Side-chain swaps in a minibinder against a MarR family regulator

The target is a DNA-binding MarR family transcriptional regulator from Actinomycetes.

Target sequence: MTGSGSDTIGDAGGETGGHPTTTLNDVVHQRVRLGILTVLQETQRADFGYLKSALELTDGNLGRHIEILEKQGLVATTKGYQGRRPRTWVEITAEGRRALAAEMKALKRLLTRFEHSEKPPAQD

Starting binder sequence: GEEEARRALKAYGEENLKMYEASQADPRANTPLEKEVHERAIRFAELFIRKVESGREPVSEILSSEEFQLLMELKDLVQILIRRRKAQ

Computed backbone of the complex, before any changes:
């Protein structure tokens, strides 16, 4: 933020949110994981290239996150072709849809708590 | 100082709110998931701006709060939806 610099310091400084139990890697993984599931919720499935473009990721970064999600059963991959081009297709599973829904519910609960805590000062 | 930091944090929230409203107005932002994400992001940004304006908490506590983390998560989701629409 202001005292922590423009786009964040490269350490756990001001832009990281300051949580001792939350690491930068966890935030990045959660963000990309949520992004992948969010896109696939809308499309049911997509090829690797579409996901890479939509999420603006490198091949290696996207591949790592797809592997993590697949090991957790949240997505499934298949090999195929579109025309003459080999394609890796990624599809959200029922468990992946449930995981995304659970995450959205958790965000709603957090918002509800913040709504209750954000009231006018009592001494006006 | 604290007042300058508070103004910057408020401006950050206001910039996010403008981005969310512009994203919501895109005719392609019409699925149930997009509607839910935009509604939550806008409502939270409004509450966050009020929290910053209130002066009840130091900026350092706001930056370390769950509220700020939620703001960042909702910002990420909206930005992902914007990029997906551009990638179509």
């Amino acid at each position: 933020m202001t005292g922590s610099g423009s786009d964040t310091i490269g350490d756990a400084g001001g832009e990281t949110g300051g949580h001792p139990t939350t690491t930068l890697n966890d935030v990045v993984h959660q963000r990309v994981r949520l992004g992948i599931l969010t896109v696939l919720q809308e499309t049911q499935r997509a090829d690797f290239g579409y996901l890479k473009s939509a999420l603006e990721l490198t091949d290696g970064n996207l591949g790592r996150h797809i592997e993590i999600l697949e090991k957790q059963g949240l997505v499934a991959t298949t090999k195929g072709y579109q025309g003459r081009r080999p394609r890796t297709w990624v599809e959200i599973t029922a468990e992946g849809r449930r995981a995304l829904a659970a995450e959205m519910k958790a965000l709603k609960r957090l918002l509800t708590r913040f709504e209750h805590s954000e009231k006018p000062p009592a001494q006006d | 100082g604290e007042e300058e930091a508070r103004r910057a944090l408020k401006a950050y929230g206001e910039e996010n709110l403008k981005m969310y409203e512009a994203s919501q107005a895109d005719p392609r932002a019409n699925t149930p998931l997009e509607k839910e994400v935009h509604e939550r992001a806008i409502r939270f940004a409004e509450l966050f701006i009020r929290k910053v304006e209130s002066g009840r908490e130091p900026v350092s506590e706001i930056l370390s709060s769950e509220e700020f983390q939620l703001l960042m998560e909702l910002k990420d989701l909206v930005q992902i939806l914007i990029r997906r629409r551009k990638a179509q």

Every structure here is predicted, and every binding outcome is computed from those structures rather than measured.

What happens to predicted binding when the binder takes T to S at position 31 and E to P at position 66? It declines sharply. In the parent sequence, loop residue T31 hydrogen-bonds to target E42, and E66 in helix 4 forms a salt bridge with target R113. The variant cannot be placed reliably on the target. Proline probably disrupts the helix, though this pair does not separate the swaps.

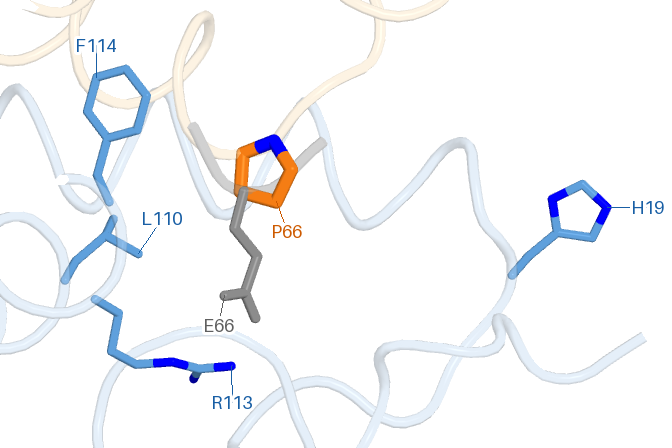
E to P at position 66 near target L110, R113 and F114, with the old side chain gray, the new one orange and target residues blue. Only one of the repeated predictions is pictured each time, with dashes for its possible hydrogen bonds; some don't hold up in repeat predictions, and the text doesn't count them.

Is a variant with R to K at position 43 and E to F at position 66 tighter or looser than the parent sequence? Neither; predicted affinity is similar, and the parent sequence stays. Lysine in helix 2 keeps the salt bridge to target E115. F66 gives up the bridge to target R113 and takes over binder L70's contact with target L110, apparently an even trade.

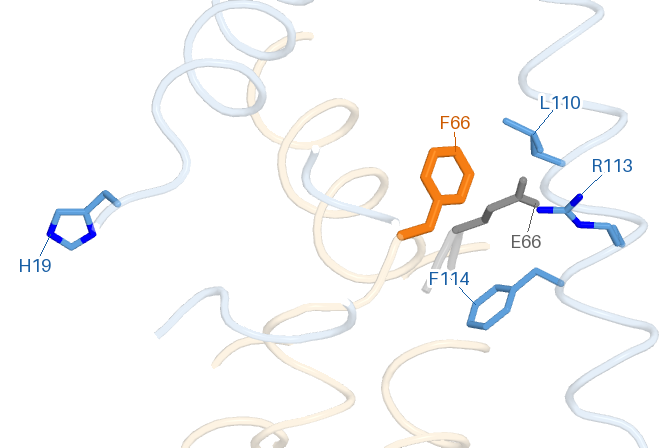
E to F at position 66, with target L110, R113 and F114.

Should A to H at position 5 and L to Q at position 33 go forward? No; they greatly undermine predicted binding, leaving no dependable pose. Binder A5 has no lasting target contact, whereas L33 in helix 2 nestles among target T38, Q41, E42 and M104. A polar amide probably fits that niche poorly.

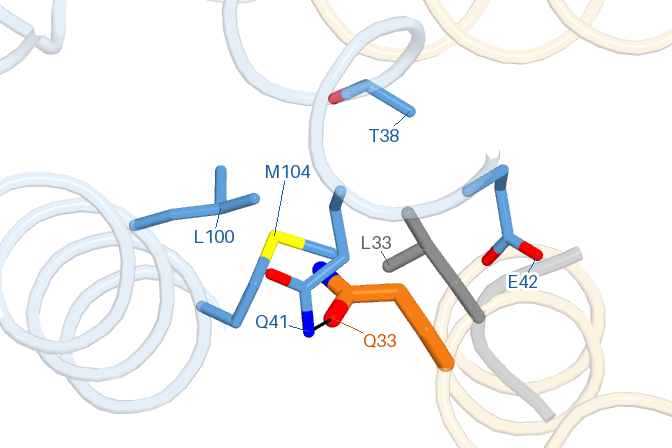
L to Q at position 33, with target T38, Q41, E42 and M104.

Does R to M at position 84 give better affinity? Yes, far better in the prediction, and this variant becomes the parent sequence. Both side chains lie against target V39 and E42 from helix 4, so the contacts alone do not explain the gain. An uncharged side chain may be easier to bury beside the valine.

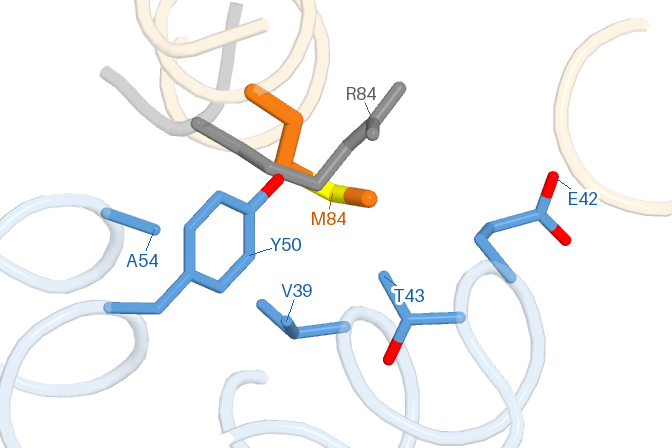
R to M at position 84, with target V39, E42 and Y50.

How does binding respond to F to Y at position 44 and D to K at position 76? With a steep predicted decline. Y44 keeps phenylalanine's contacts with target L111 and F114, but K76 turns a salt bridge with target R31 into a meeting of positive charges, the likelier cause. Binder R56 also loses its bridge to target E118.

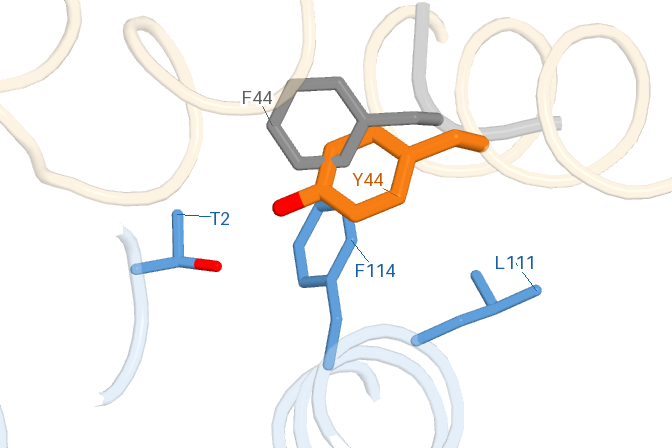
F to Y at position 44, with target L111 and F114.

Does R to E at position 83 make a tighter or a looser binder? A much looser one, as modelled. R83, late in helix 4, hydrogen-bonds to the backbone of target A54 and pairs with target E56. Glutamate loses both interactions and presumably repels E56.

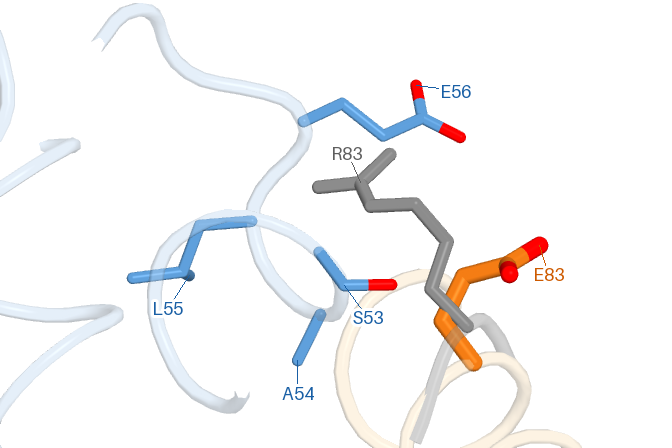
R to E at position 83, with target A54 and E56.

Do R to Y at position 43 and A to I at position 87 belong in the next round? No; predicted binding is far weaker, with no credible docked arrangement. In the parent sequence, R43 touches target L111 and bridges to E115, while A87 rests on target Y50. Lost charge pairing or awkward added bulk could be responsible.

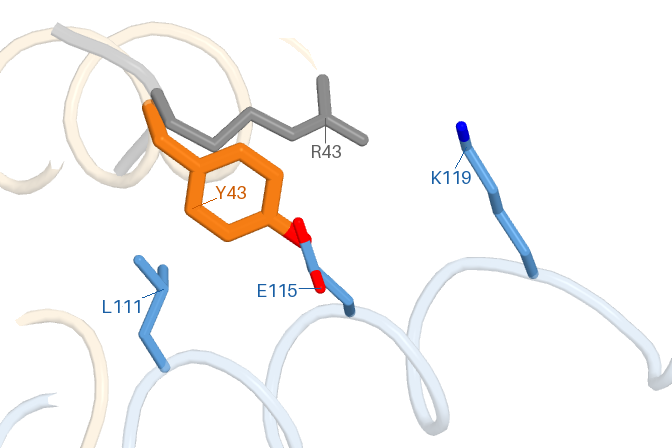
R to Y at position 43, laid onto the parent sequence's pose, with target L111, E115 and K119.

Is affinity better with E to W at position 66? No, it is predicted to be about equal, and the swap is left behind. Tryptophan exchanges the salt bridge to target R113 for packing across target L110, R113 and F114. This position seems to accept either a charge pair or an aromatic surface.

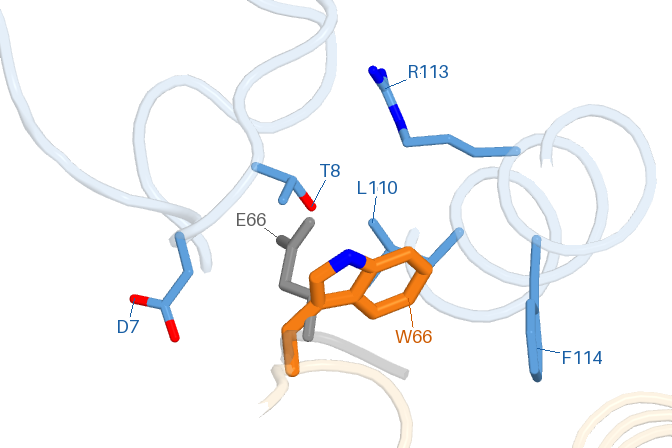
E to W at position 66, with target L110, R113 and F114.

What is the binding consequence of F to D at position 44? A large predicted decline. F44 in helix 2 sits against target L111 and F114, and with aspartate the binder finds no convincing placement. Burying a negative charge on this hydrophobic patch is probably costly.

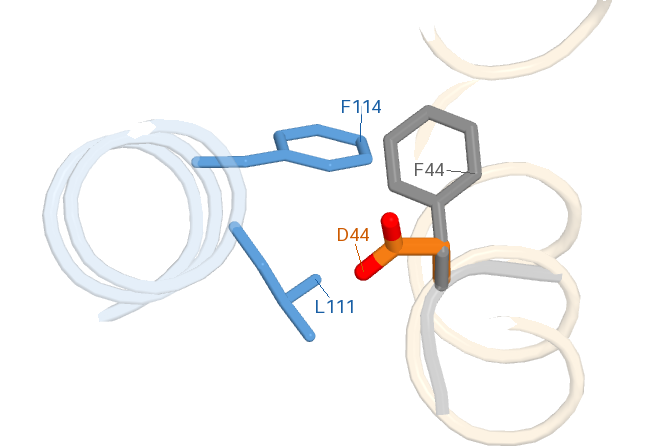
F to D at position 44, laid onto the parent sequence's pose, with target L111 and F114.

Is binding tighter or looser with R to K at position 40 and F to P at position 44? Far looser by prediction, and the pose becomes uncertain. Binder R40 lies along target K108 and L111, beside the patch that F44 covers. Lysine preserves the charge, so proline within helix 2 is the stronger suspect.

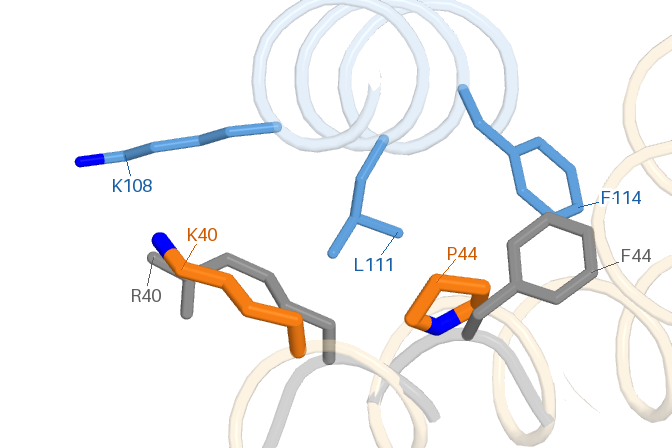
R to K at position 40 and F to P at position 44, laid onto the parent sequence's pose, with target K108, L111 and F114.

Should L to K at position 33 and E to Q at position 73 be kept? No; they are expected to weaken binding severely, and no reliable complex emerges. Binder E73 touches target R31 and L34, and glutamine is similar in shape. The harsher change is probably a charge where leucine fitted between target T38 and M104, though neither swap is tested alone.

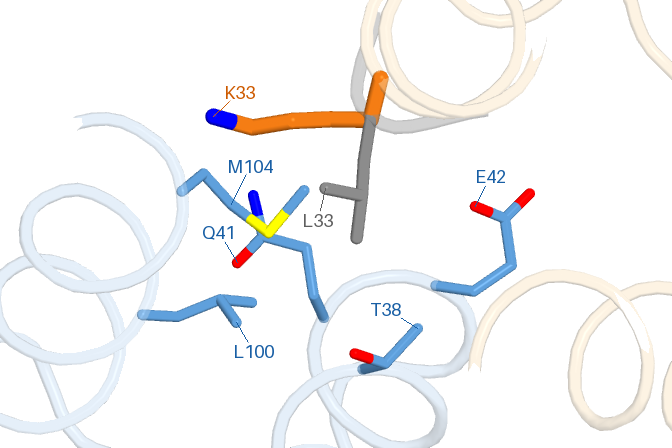
L to K at position 33, with target T38, Q41, E42 and M104.

Do E to Q at position 34 and A to M at position 87 raise affinity? Yes, predicted affinity is better, and both join the parent sequence. Binder E34 sat near the like-charged target E42, whereas Q34 hydrogen-bonds to it. M87 keeps alanine's contact with target Y50 and also reaches S53 and A54. Either swap or both could supply the gain.

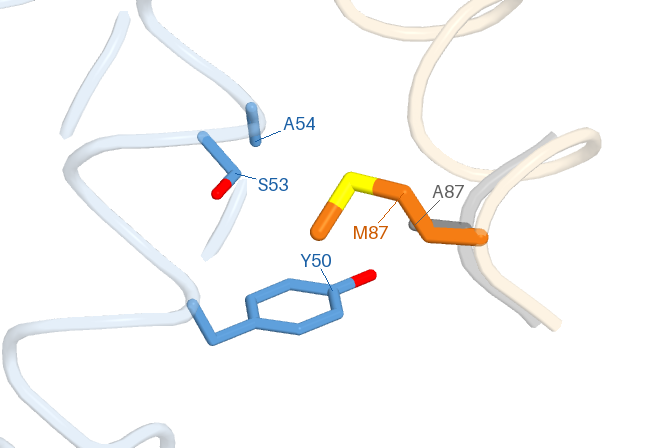
A to M at position 87, with target Y50, S53 and A54.

What does L to E at position 77 do to binding? Predicted binding declines. Glutamate in helix 4 still touches target L34 and T38 and even adds a hydrogen bond to T38. That bond apparently fails to repay the cost of placing a charge against the target's leucine.

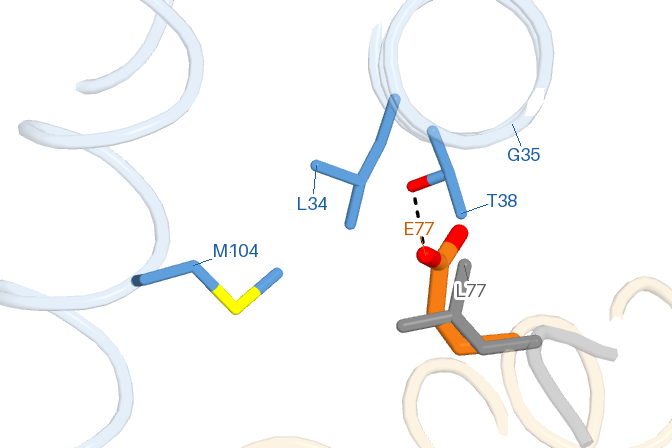
L to E at position 77, with target L34 and T38.

Tighter or looser, with D to Y at position 76 and L to Y at position 77? Looser, the prediction says. Y76 touches target R31 but cannot form aspartate's salt bridge. Y77 keeps target L34, leaves T38 and reaches M104 and L107, while binder E73 comes near the like-charged target E103. The poorer electrostatics may outweigh the new packing.

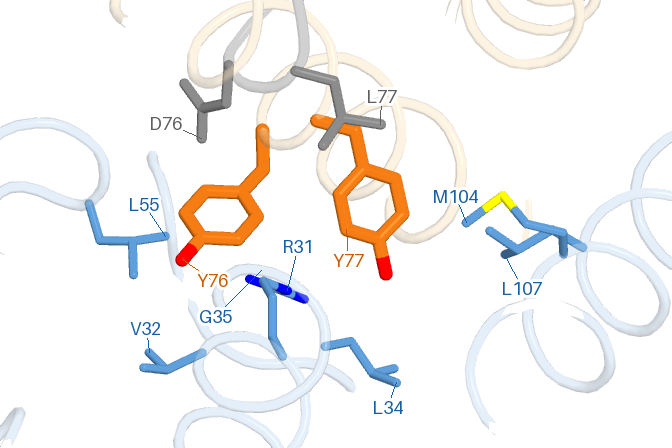
D to Y at position 76 and L to Y at position 77, with target R31, L34, M104 and L107.

Are T to S at position 31 and F to A at position 44 worth carrying forward? They are optional; predicted binding is about unchanged, and neither is adopted. Serine retains the hydrogen bond to target E42. Alanine only grazes target L111 and F114, which suggests that position 44 does not need a large ring.

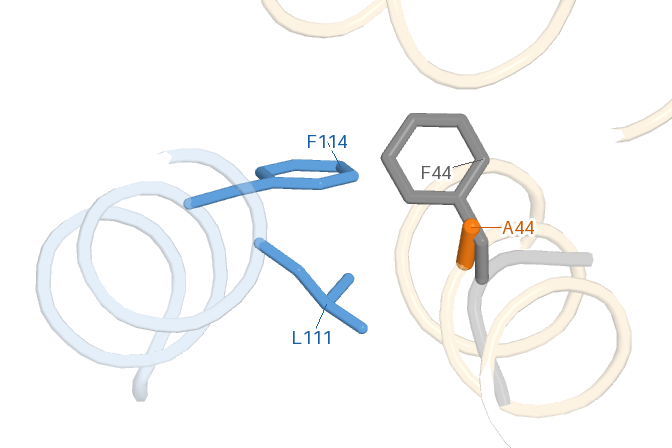
F to A at position 44, with target L111 and F114.

Does T to S at position 31 with M to Q at position 72 improve affinity? No, computed affinity is about equal, so the parent sequence stands. Serine's hydroxyl again reaches target E42. Binder M72 only brushed target R31, so glutamine probably loses little by making no lasting contact.

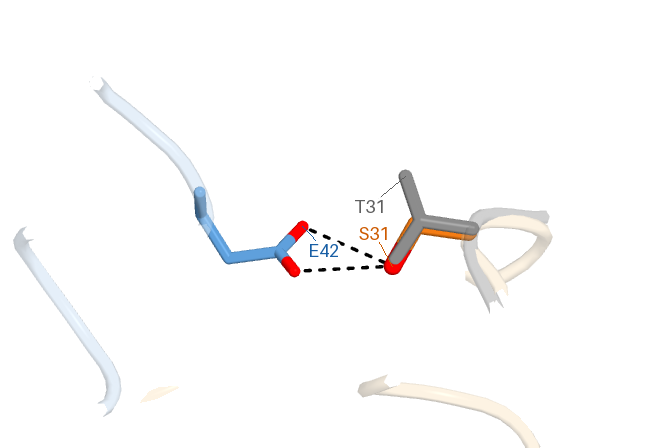
T to S at position 31, with target E42.

What follows for binding from F to M at position 44 and E to L at position 73? A predicted improvement, and both swaps enter the parent sequence. M44 keeps target L111 but lets go of F114, which binder E66 and L70 now touch. Where E73 met only target R31, L73 also reaches L34 and L107. This added hydrophobic packing plausibly helps, although the swaps are not separated and some contacts elsewhere are lost.

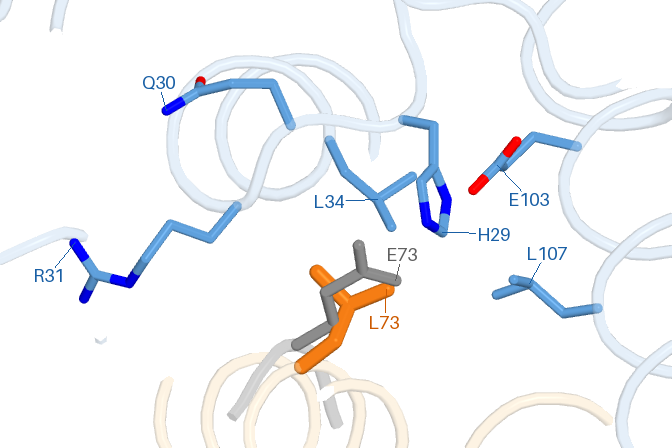
E to L at position 73, with target R31, L34 and L107.

Is the variant with R to N at position 50 and M to H at position 84 tighter or looser? Neither; modelled affinity roughly matches the parent sequence, which is retained. Binder R50 scarcely reached target E115 and E118, and asparagine stays clear of the target. H84 keeps target E42 and trades V39 for packing and hydrogen bonding with Y50, seemingly a fair exchange.

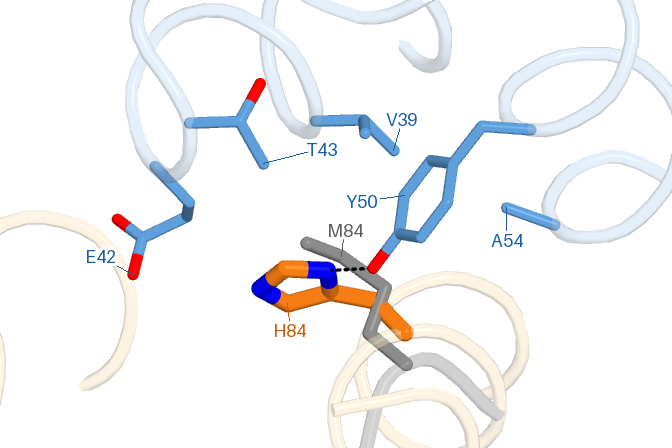
M to H at position 84, with target V39, E42 and Y50.

Which design ranks highest overall? The one carrying E to Q at position 34, F to M at position 44, E to L at position 73, R to M at position 84 and A to M at position 87. It is predicted to bind far better than the start, with a confidently modelled interface.

Final binder sequence: GEEEARRALKAYGEENLKMYEASQADPRANTPLQKEVHERAIRMAELFIRKVESGREPVSEILSSEEFQLLMLLKDLVQILIRMRKMQ

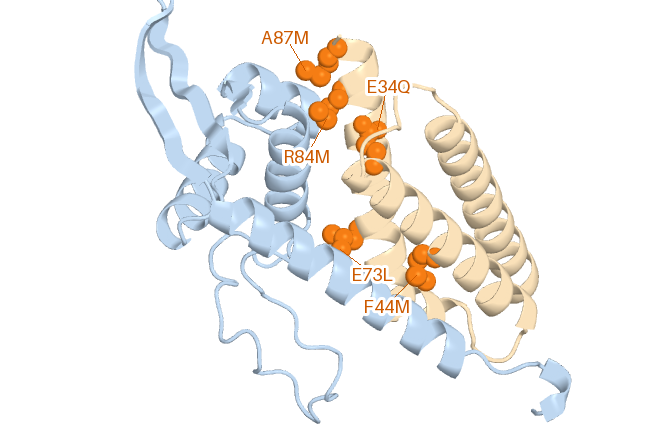
The whole final complex, with the target pale blue, the binder pale orange and side chains that differ from the start as orange spheres.

What does this target want from a binder? The predictions favor hydrophobic packing from helices 2 and 4. Binder L33 fits between target T38 and M104, L73 and L77 cover target L34, and M44 and L70 meet target L111. Position 44 accepts nonpolar side chains of varied size. Position 84 strongly prefers methionine to arginine, with histidine apparently tolerated, and M87 extends the packing across target Y50, S53 and A54.

Around that core, the predictions favor complementary polar partners: an acid at binder position 76 for target R31, arginine at 83 for target E56, a positive charge at 43 for target E115, and a hydroxyl at 31 and an amide at 34 for target E42. Position 66 can be acidic or aromatic. They disfavor acids at 44, 77 and 83 and, on the less direct evidence of paired swaps, lysine at 76, polar side chains at 33 and proline in either interface helix.